The target was a bacterial antitoxin.

Target sequence: MLYMYDRELLLEDFKNIIWALDQIFKRFQAIQSSDDFLKDDIGLEKLDSICMQLINIGEVLKQVDKLTDSKLLVNYPEIDWKKAKGMRDIITHHYFDIDAETIYVVCSEHVPEMKKVIARILIDQGA

Starting minibinder sequence: MIFRSYRELREFLKELDEKFRDEDDVDFAALGKAFRDYLEALRRGGRPRVESLGVRIEITKDAVTITAEEITKENFYYILGFVPNAAPLMR

The predicted pose of the binder on its target:
């Protein structure tokens, strides 16, 4: 009857990450290049919202590591969790001068993979 | 304060960022709390309406209303983290 994790808090964290990834997907759907982020106010809204979601994901992943004594995410090495947690620093350092190409690459190449892996983690944890 | 377009709100936040630029540390706890509070507001249904860190934020189709006695670096990052996710509700 010894529990290593607060299961309720952990599952809530993963649900929050999934919600954040879904907000990124929703906003990225019509973006065809990094220039689409910058061409008008709607593009800027999408860029700002995506960046804040990436920051939020990084924060929640750090809490997941704290809750699991860094022993859960290491079992899913197909995601570079260190890079994911570090995105907040990169984004916040240059927020109003953010490199839209960097955000485009993250959305197109890394976000879909993270969603698949987080969904698998939820299944593995009995959600 | 009442902002009737995303451009108005974004320019206000950009000016505040310049004001706080001498302080290099970002308040990541306030940013993270903003997203969690936004999630909670959505789960309750209706338009987001939150109060935390000395700030009340209310988002309607017509405006974002931000009420604070003082904007500090901490609640600036709370506002910054909360509002961009709510911007589509203003259209």
């Amino acid at each position: 009857m010894l529990y290593m994790y607060d299961r309720e808090l952990l599952l809530e964290d993963f649900k929050n990450i999934i919600w954040a990834l879904d907000q990124i997907f929703k906003r990225f759907q019509a973006i065809q290049s990094s220039d689409d982020f910058l061409k008008d106010d709607i593009g800027l809204e999408k860029l700002d919202s995506i960046c804040m979601q990436l920051i939020n994901i990084g924060e929640v992943l750090k809490q997941v590591d704290k809750l699991t004594d860094s022993k859960l995410l290491v079992n899913y090495p197909e995601i570079d969790w260190k890079k994911a947690k570090g995105m907040r620093d990169i984004i916040t350092h240059h927020y109003f001068d953010i490199d839209a190409e960097t955000i485009y690459v993250v959305c197109s190449e890394h976000v879909p993979e993270m969603k698949k892996v987080i969904a698998r983690i939820l299944i593995d944890q009995g959600a | 304060m009442i902002f009737r377009s995303y451009r108005e709100l974004r320019e206000f936040l950009k000016e505040l960022d310049e004001k706080f630029r001498d302080e290099d540390d970002v308040d990541f706890a306030a940013l993270g709390k903003a997203f969690r509070d936004y999630l909670e507001a959505l789960r309750r249904g209706g338009r987001p309406r939150v109060e935390s860190l000395g700030v009340r934020i209310e988002i309607t189709k017509d405006a974002v209303t931000i009420t604070a006695e003082e904007i500090t670096k901490e609640n600036f990052y709370y506002i910054l983290g909360f509002v961009p996710n709510a911007a589509p509700l203003m259209r």

All structures and outcomes described here were predicted by a model, and none came from an experiment.

## Trial 1: L42P+L80F+R91N

In the starting binder, L42 had no lasting target contact, L80 grazed the target's M52 and Y95, and R91 formed a salt bridge with its E45. Replacing all three was predicted to be very harmful. The variant could not be placed reliably on the target. Proline lacks a backbone NH and may have disrupted binder helix 2, though its effect was not isolated.

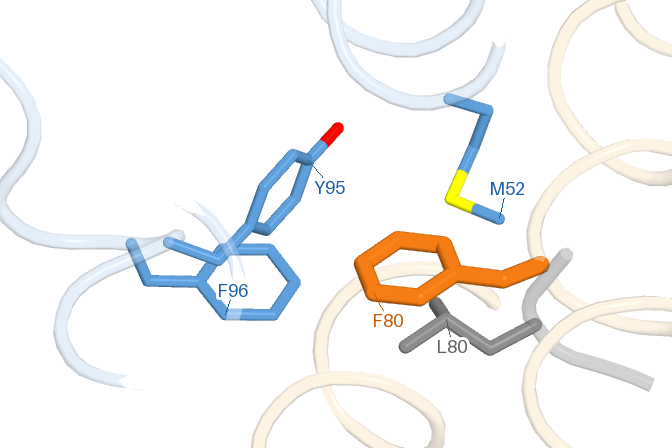
L80F beside target M52, Y95 and F96, with the old side chain gray, the new one orange and target residues blue. Only one of the repeated predictions is pictured each time, with dashes for its possible hydrogen bonds; the text counts only contacts that most of the models share.

## Trial 2: Y6R+N85L+P88A

Binder Y6 lay against target E45 and hydrogen-bonded to D48. N85 bonded to target R27, S49 and Q53, while P88 brushed R27 and E45. The prediction was severely harmful, with no dependable binding arrangement. Leucine cannot make side-chain hydrogen bonds, which may have been part of the cost.

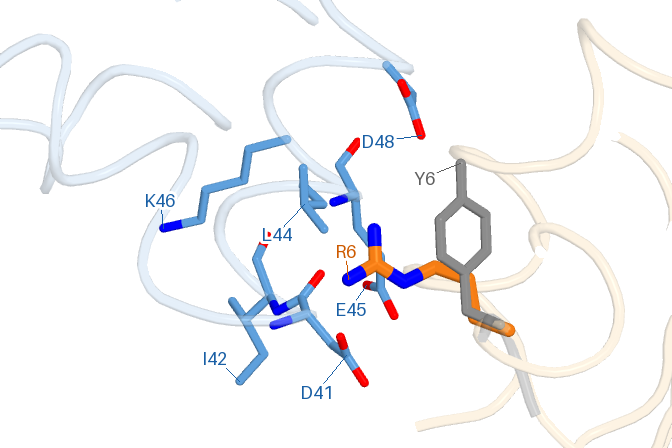
Y6R, overlaid on the earlier design's pose, near target L44, E45 and D48.

## Trial 3: L80I+P84E+R91N

Binder P84 rested on target D48 and S49, L80 grazed M52 and Y95, and R91 paired with E45. These replacements were predicted to do great harm, and the binder's placement became uncertain. A glutamate beside the target's acidic D48 plausibly brought repulsion.

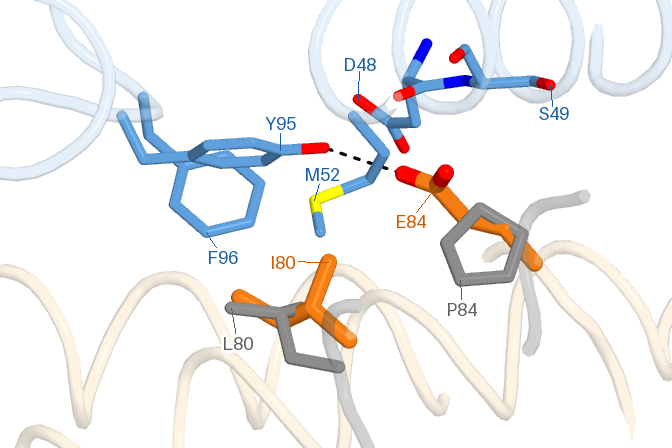
P84E and L80I near target D48, S49, M52 and Y95.

## Trial 4: K14L+L31I+G81L

Binder K14 leaned on target F96, while L31 and G81 both skimmed target M52, with L31 also near I55. The combination was predicted to be harmful. L14 kept the F96 contact, I31 lost touch with the target, and L81 only brushed M52 and N56. Replacing glycine may have crowded the site while adding little packing.

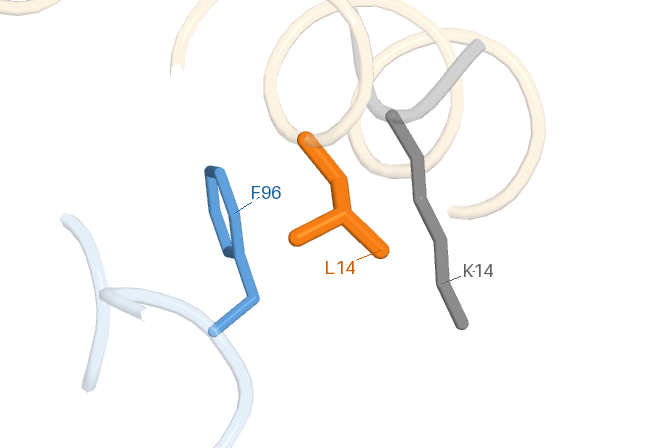
K14L beside target F96.

## Trial 5: D17F+Y77E+P84A

Binder D17 touched target F96, Y77 had no stable partner, and P84 sat on target D48 and S49. The set was predicted to be very helpful and became the running best, with all three replacements carried forward.

F17 packed against both target Y95 and F96, probably suiting their rings better than a carboxylate did. A84 touched target M52 and made a backbone hydrogen bond to S49, perhaps helped by the NH that alanine restored. E77 stayed out of contact, so the other two replacements were the likelier contributors.

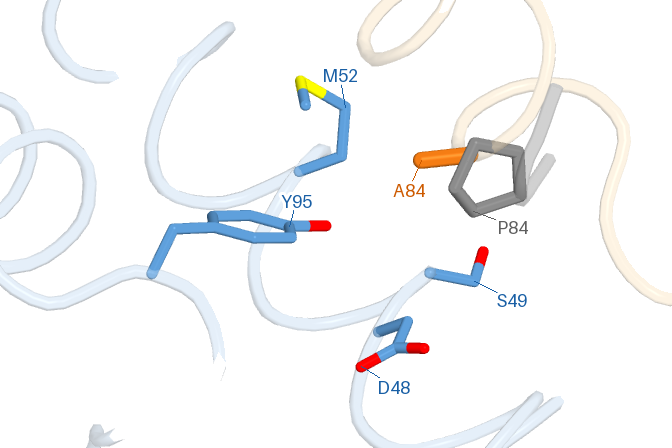
P84A among target D48, S49, M52 and Y95.

## Trial 6: F17Y+F35W+M90L

Binder F17 lay on target Y95 and F96, F35 contacted N16, W19 and N56, and M90 grazed E45. Predicted to be helpful, these replacements were all kept in the new running best.

Y17 retained the ring packing and added hydrogen bonds to the target backbone from T92 to Y95. The larger W35 kept its predecessor's partners and reached target V60, while L90 made no lasting contact. The added hydroxyl, the broader ring or both could have explained the gain.

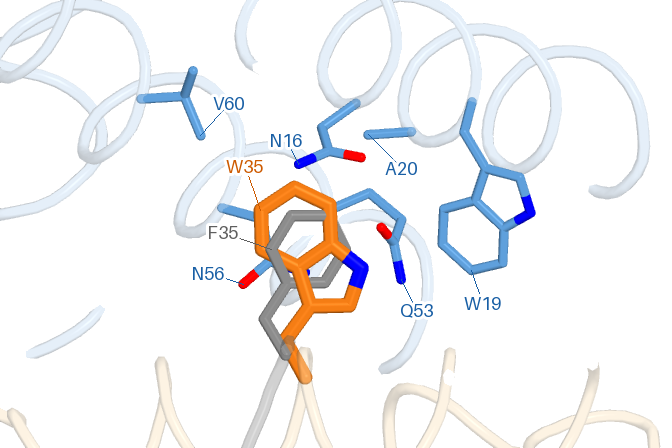
F35W beside target N16, W19, N56 and V60.

## Trial 7: Y17T+A84Y+P88H

Binder Y17 engaged the target's T92–F96 stretch, A84 met S49 and M52, and P88 brushed E45. The model rated the change harmful. T17 kept only the contact with target F96, and Y84 packed against D48 and M52 without the S49 bond. H88 gained contacts with target R27 and E45, apparently too little to offset those losses.

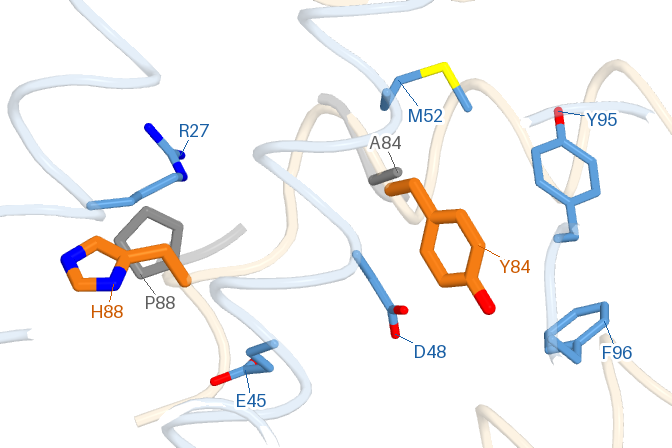
A84Y and P88H near target R27, E45, D48 and M52.

## Trial 8: R21D+L39V+R91G

Binder R21 bonded to the backbone of target H93, L39 rested on W19, and R91 by now had no regular partner. The predicted harm was large. V39 still touched target W19 and G91 skimmed I42 and E45, but D21 lost contact, and Y17 lost its bonds to target H94 and Y95. An acid at binder position 21 may have unsettled the neighboring hydrogen bonds.

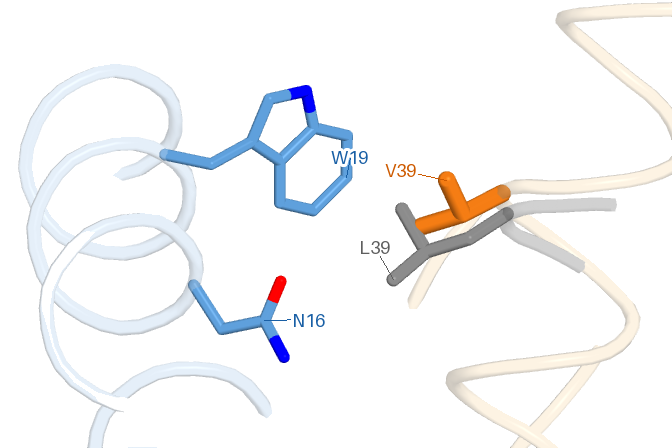
L39V beside target N16 and W19.

## Trial 9: Y17D+N85H+A87V

Binder Y17 held the target's T92–F96 stretch, N85 bonded to Q53 and N56, and A87 touched E45. This trial was predicted to be strongly harmful. H85 preserved both bonding partners and added target M52, but V87 lost contact and D17 kept only F96. Trading a ring for a charge beside the target's aromatic residues was a likely cost.

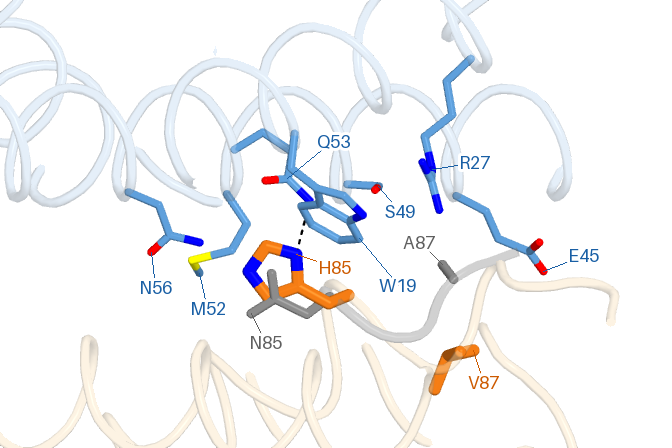
N85H and A87V near target E45, M52, Q53 and N56.

## Trial 10: K14R+Y17K+W35F

Binder K14 and Y17 shared target F96, with Y17 also bonding along T92–Y95, and W35 covered target N16, W19, N56 and V60. The replacements came out as harmful in the prediction. R14 added a salt bridge to target D97, and F35 kept the same partners. K17 retained only target H93 and Y95, suggesting that a flexible chain substituted poorly for the ring.

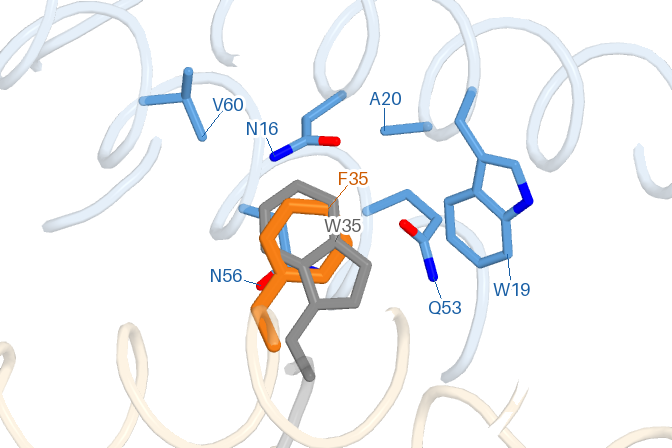
W35F beside target N16, W19, N56 and V60.

## Trial 11: Y6L+F28W+N85H

Binder Y6 contacted target L44, E45 and D48, F28 lay on R88 and T92, and N85 bonded to Q53 and N56. Changing them together was predicted to be very harmful, and no trustworthy complex emerged. Leucine lacked the hydroxyl for bonding to target D48, and tryptophan may have been too bulky, but neither explanation could be checked against contacts.

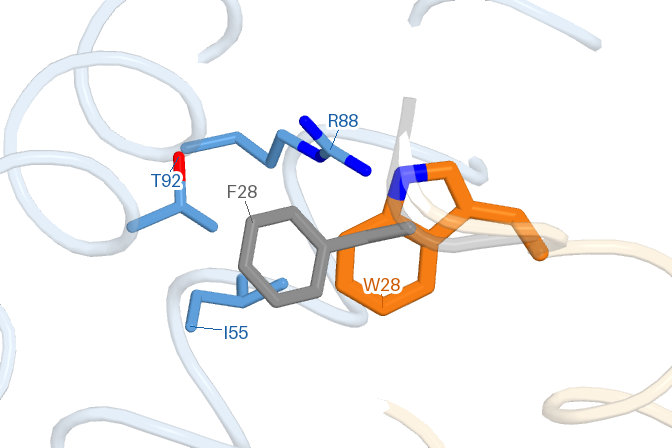
F28W, overlaid on the earlier design's pose, near target I55, R88 and T92.

## Trial 12: D27N+F28W+L39F

Binder D27 made a backbone hydrogen bond to target R88, F28 rested on R88 and T92, and L39 touched W19. Severe harm was predicted, with the binder's position unresolved. F28W was shared with the previous trial, which strengthened the suspicion against it without isolating it.

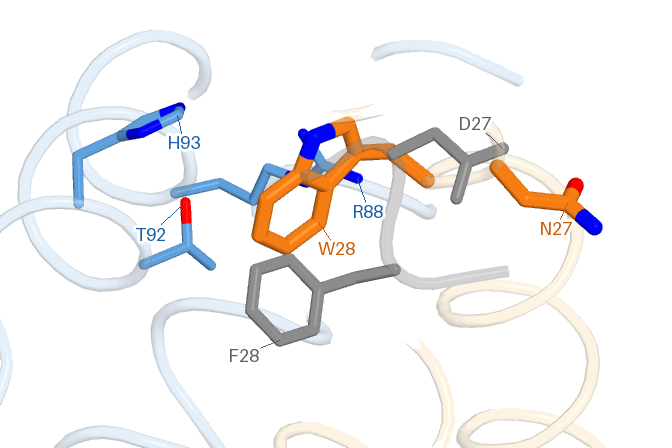
F28W and D27N near target R88, T92 and H93.

## Trial 13: Y17F+R21N+V26I

Binder Y17 bonded to the target's T92–Y95 backbone, R21 to that of H93, and V26 through its own backbone to target R88. The set was predicted to be harmless, leaving the running best in place. Those bonds disappeared, yet F17 still packed against target Y95 and F96, and I26 met T92. The ring at position 17 therefore seemed more important than its hydroxyl, although new packing may have compensated.

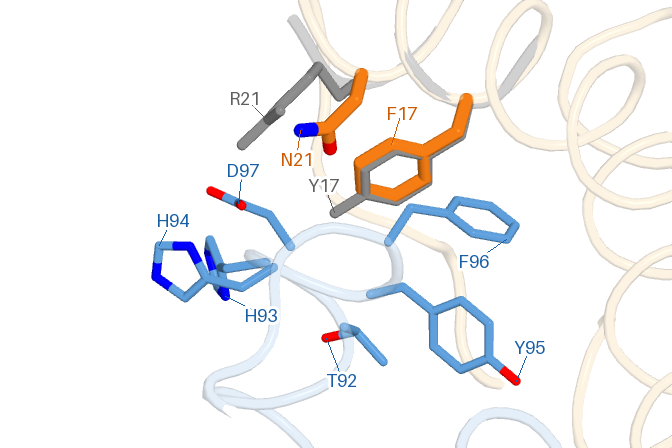
Y17F and R21N along target T92 to D97.

## Trial 14: Y17D+L39A+R91H

Binder Y17 engaged target T92–F96, L39 lay on W19, and R91 had no lasting contact. The predicted effect was harmful. D17 touched only target Y95, A39 still reached W19, and H91 gained I42 and E45. Binder A84 also lost its bond to target S49. New contacts at the tail apparently could not make up for losses that again included the ring.

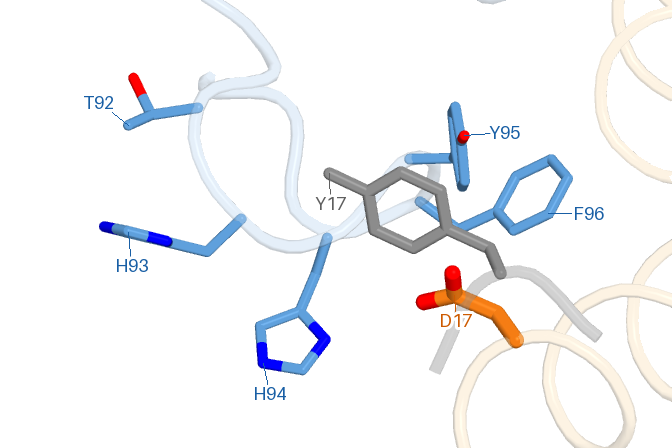
Y17D along target T92 to F96.

## Trial 15: R21Y+D25H+L90K

Binder R21 bonded to target H93, D25 grazed the same residue, and L90 had no stable partner. The model judged the replacements harmless but no improvement, so they were not kept. None of the new residues held a target contact, and Y17 lost its bonds to target H94 and Y95. The same bonds had vanished in trial 8, so their loss alone was unlikely to explain that result.

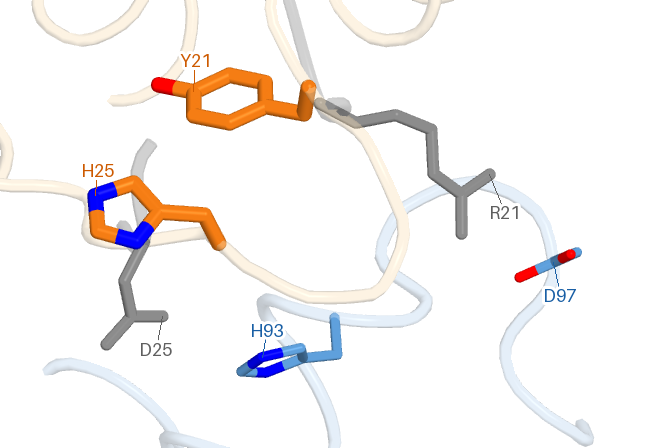
R21Y and D25H near target H93 and D97.

## Trial 16: V26N+W35T+R91W

Binder V26 bonded to target R88, W35 spanned N16, W19, N56 and V60, and R91 lacked a partner. This combination was predicted to be harmful. N26 added contacts with target H93 and W91 stayed free, but T35 kept only N56. The small side chain probably left too much of that surface uncovered.

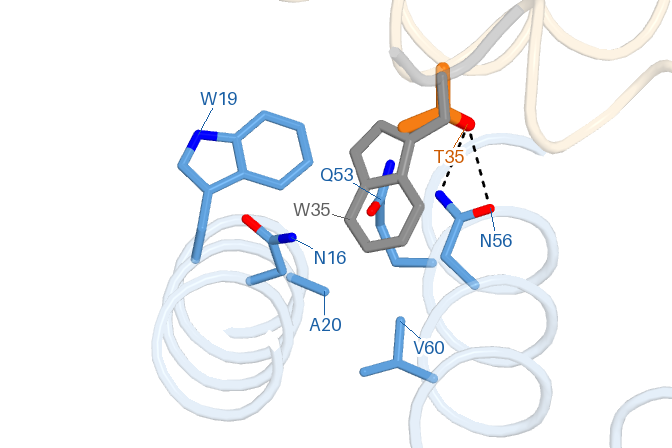
W35T beside target N16, W19, N56 and V60.

## What the predictions favored

The best design overall came from trial 6 and differed from the start by D17Y+F35W+Y77E+P84A+M90L.

Final sequence: MIFRSYRELREFLKELYEKFRDEDDVDFAALGKAWRDYLEALRRGGRPRVESLGVRIEITKDAVTITAEEITKENFEYILGFVANAAPLLR

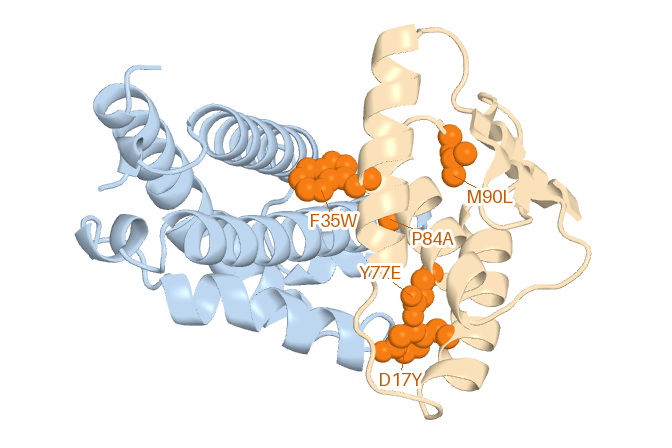
The final complex, with the target pale blue, the binder pale orange and side chains changed from the start as orange spheres.

Replacements always came in groups, so preferences at single positions remained inferences. The predictions most consistently favored tyrosine or phenylalanine at binder position 17, against target Y95 and F96. They also favored a broad aromatic at 35, covering target N16, W19, N56 and V60, and a small alanine at 84, beside target S49 and M52.

The favored binder kept Y6, R7 and R10, offering a hydroxyl and positive charges to the target's acidic D41–D48 stretch. It also kept F28 against target R88 and T92, Y38 and L39 against W19, and the polar N85 bonded to Q53 and N56. Binder positions 21, 25, 26 and 90 tolerated some change.

The predictions argued against combinations that removed the ring at binder position 6, 17 or 35, or that placed tryptophan at 28, glutamate or tyrosine at 84, aspartate at 21, or proline at 42. Extra contacts at the edges did not rescue designs that gave up the aromatic packing.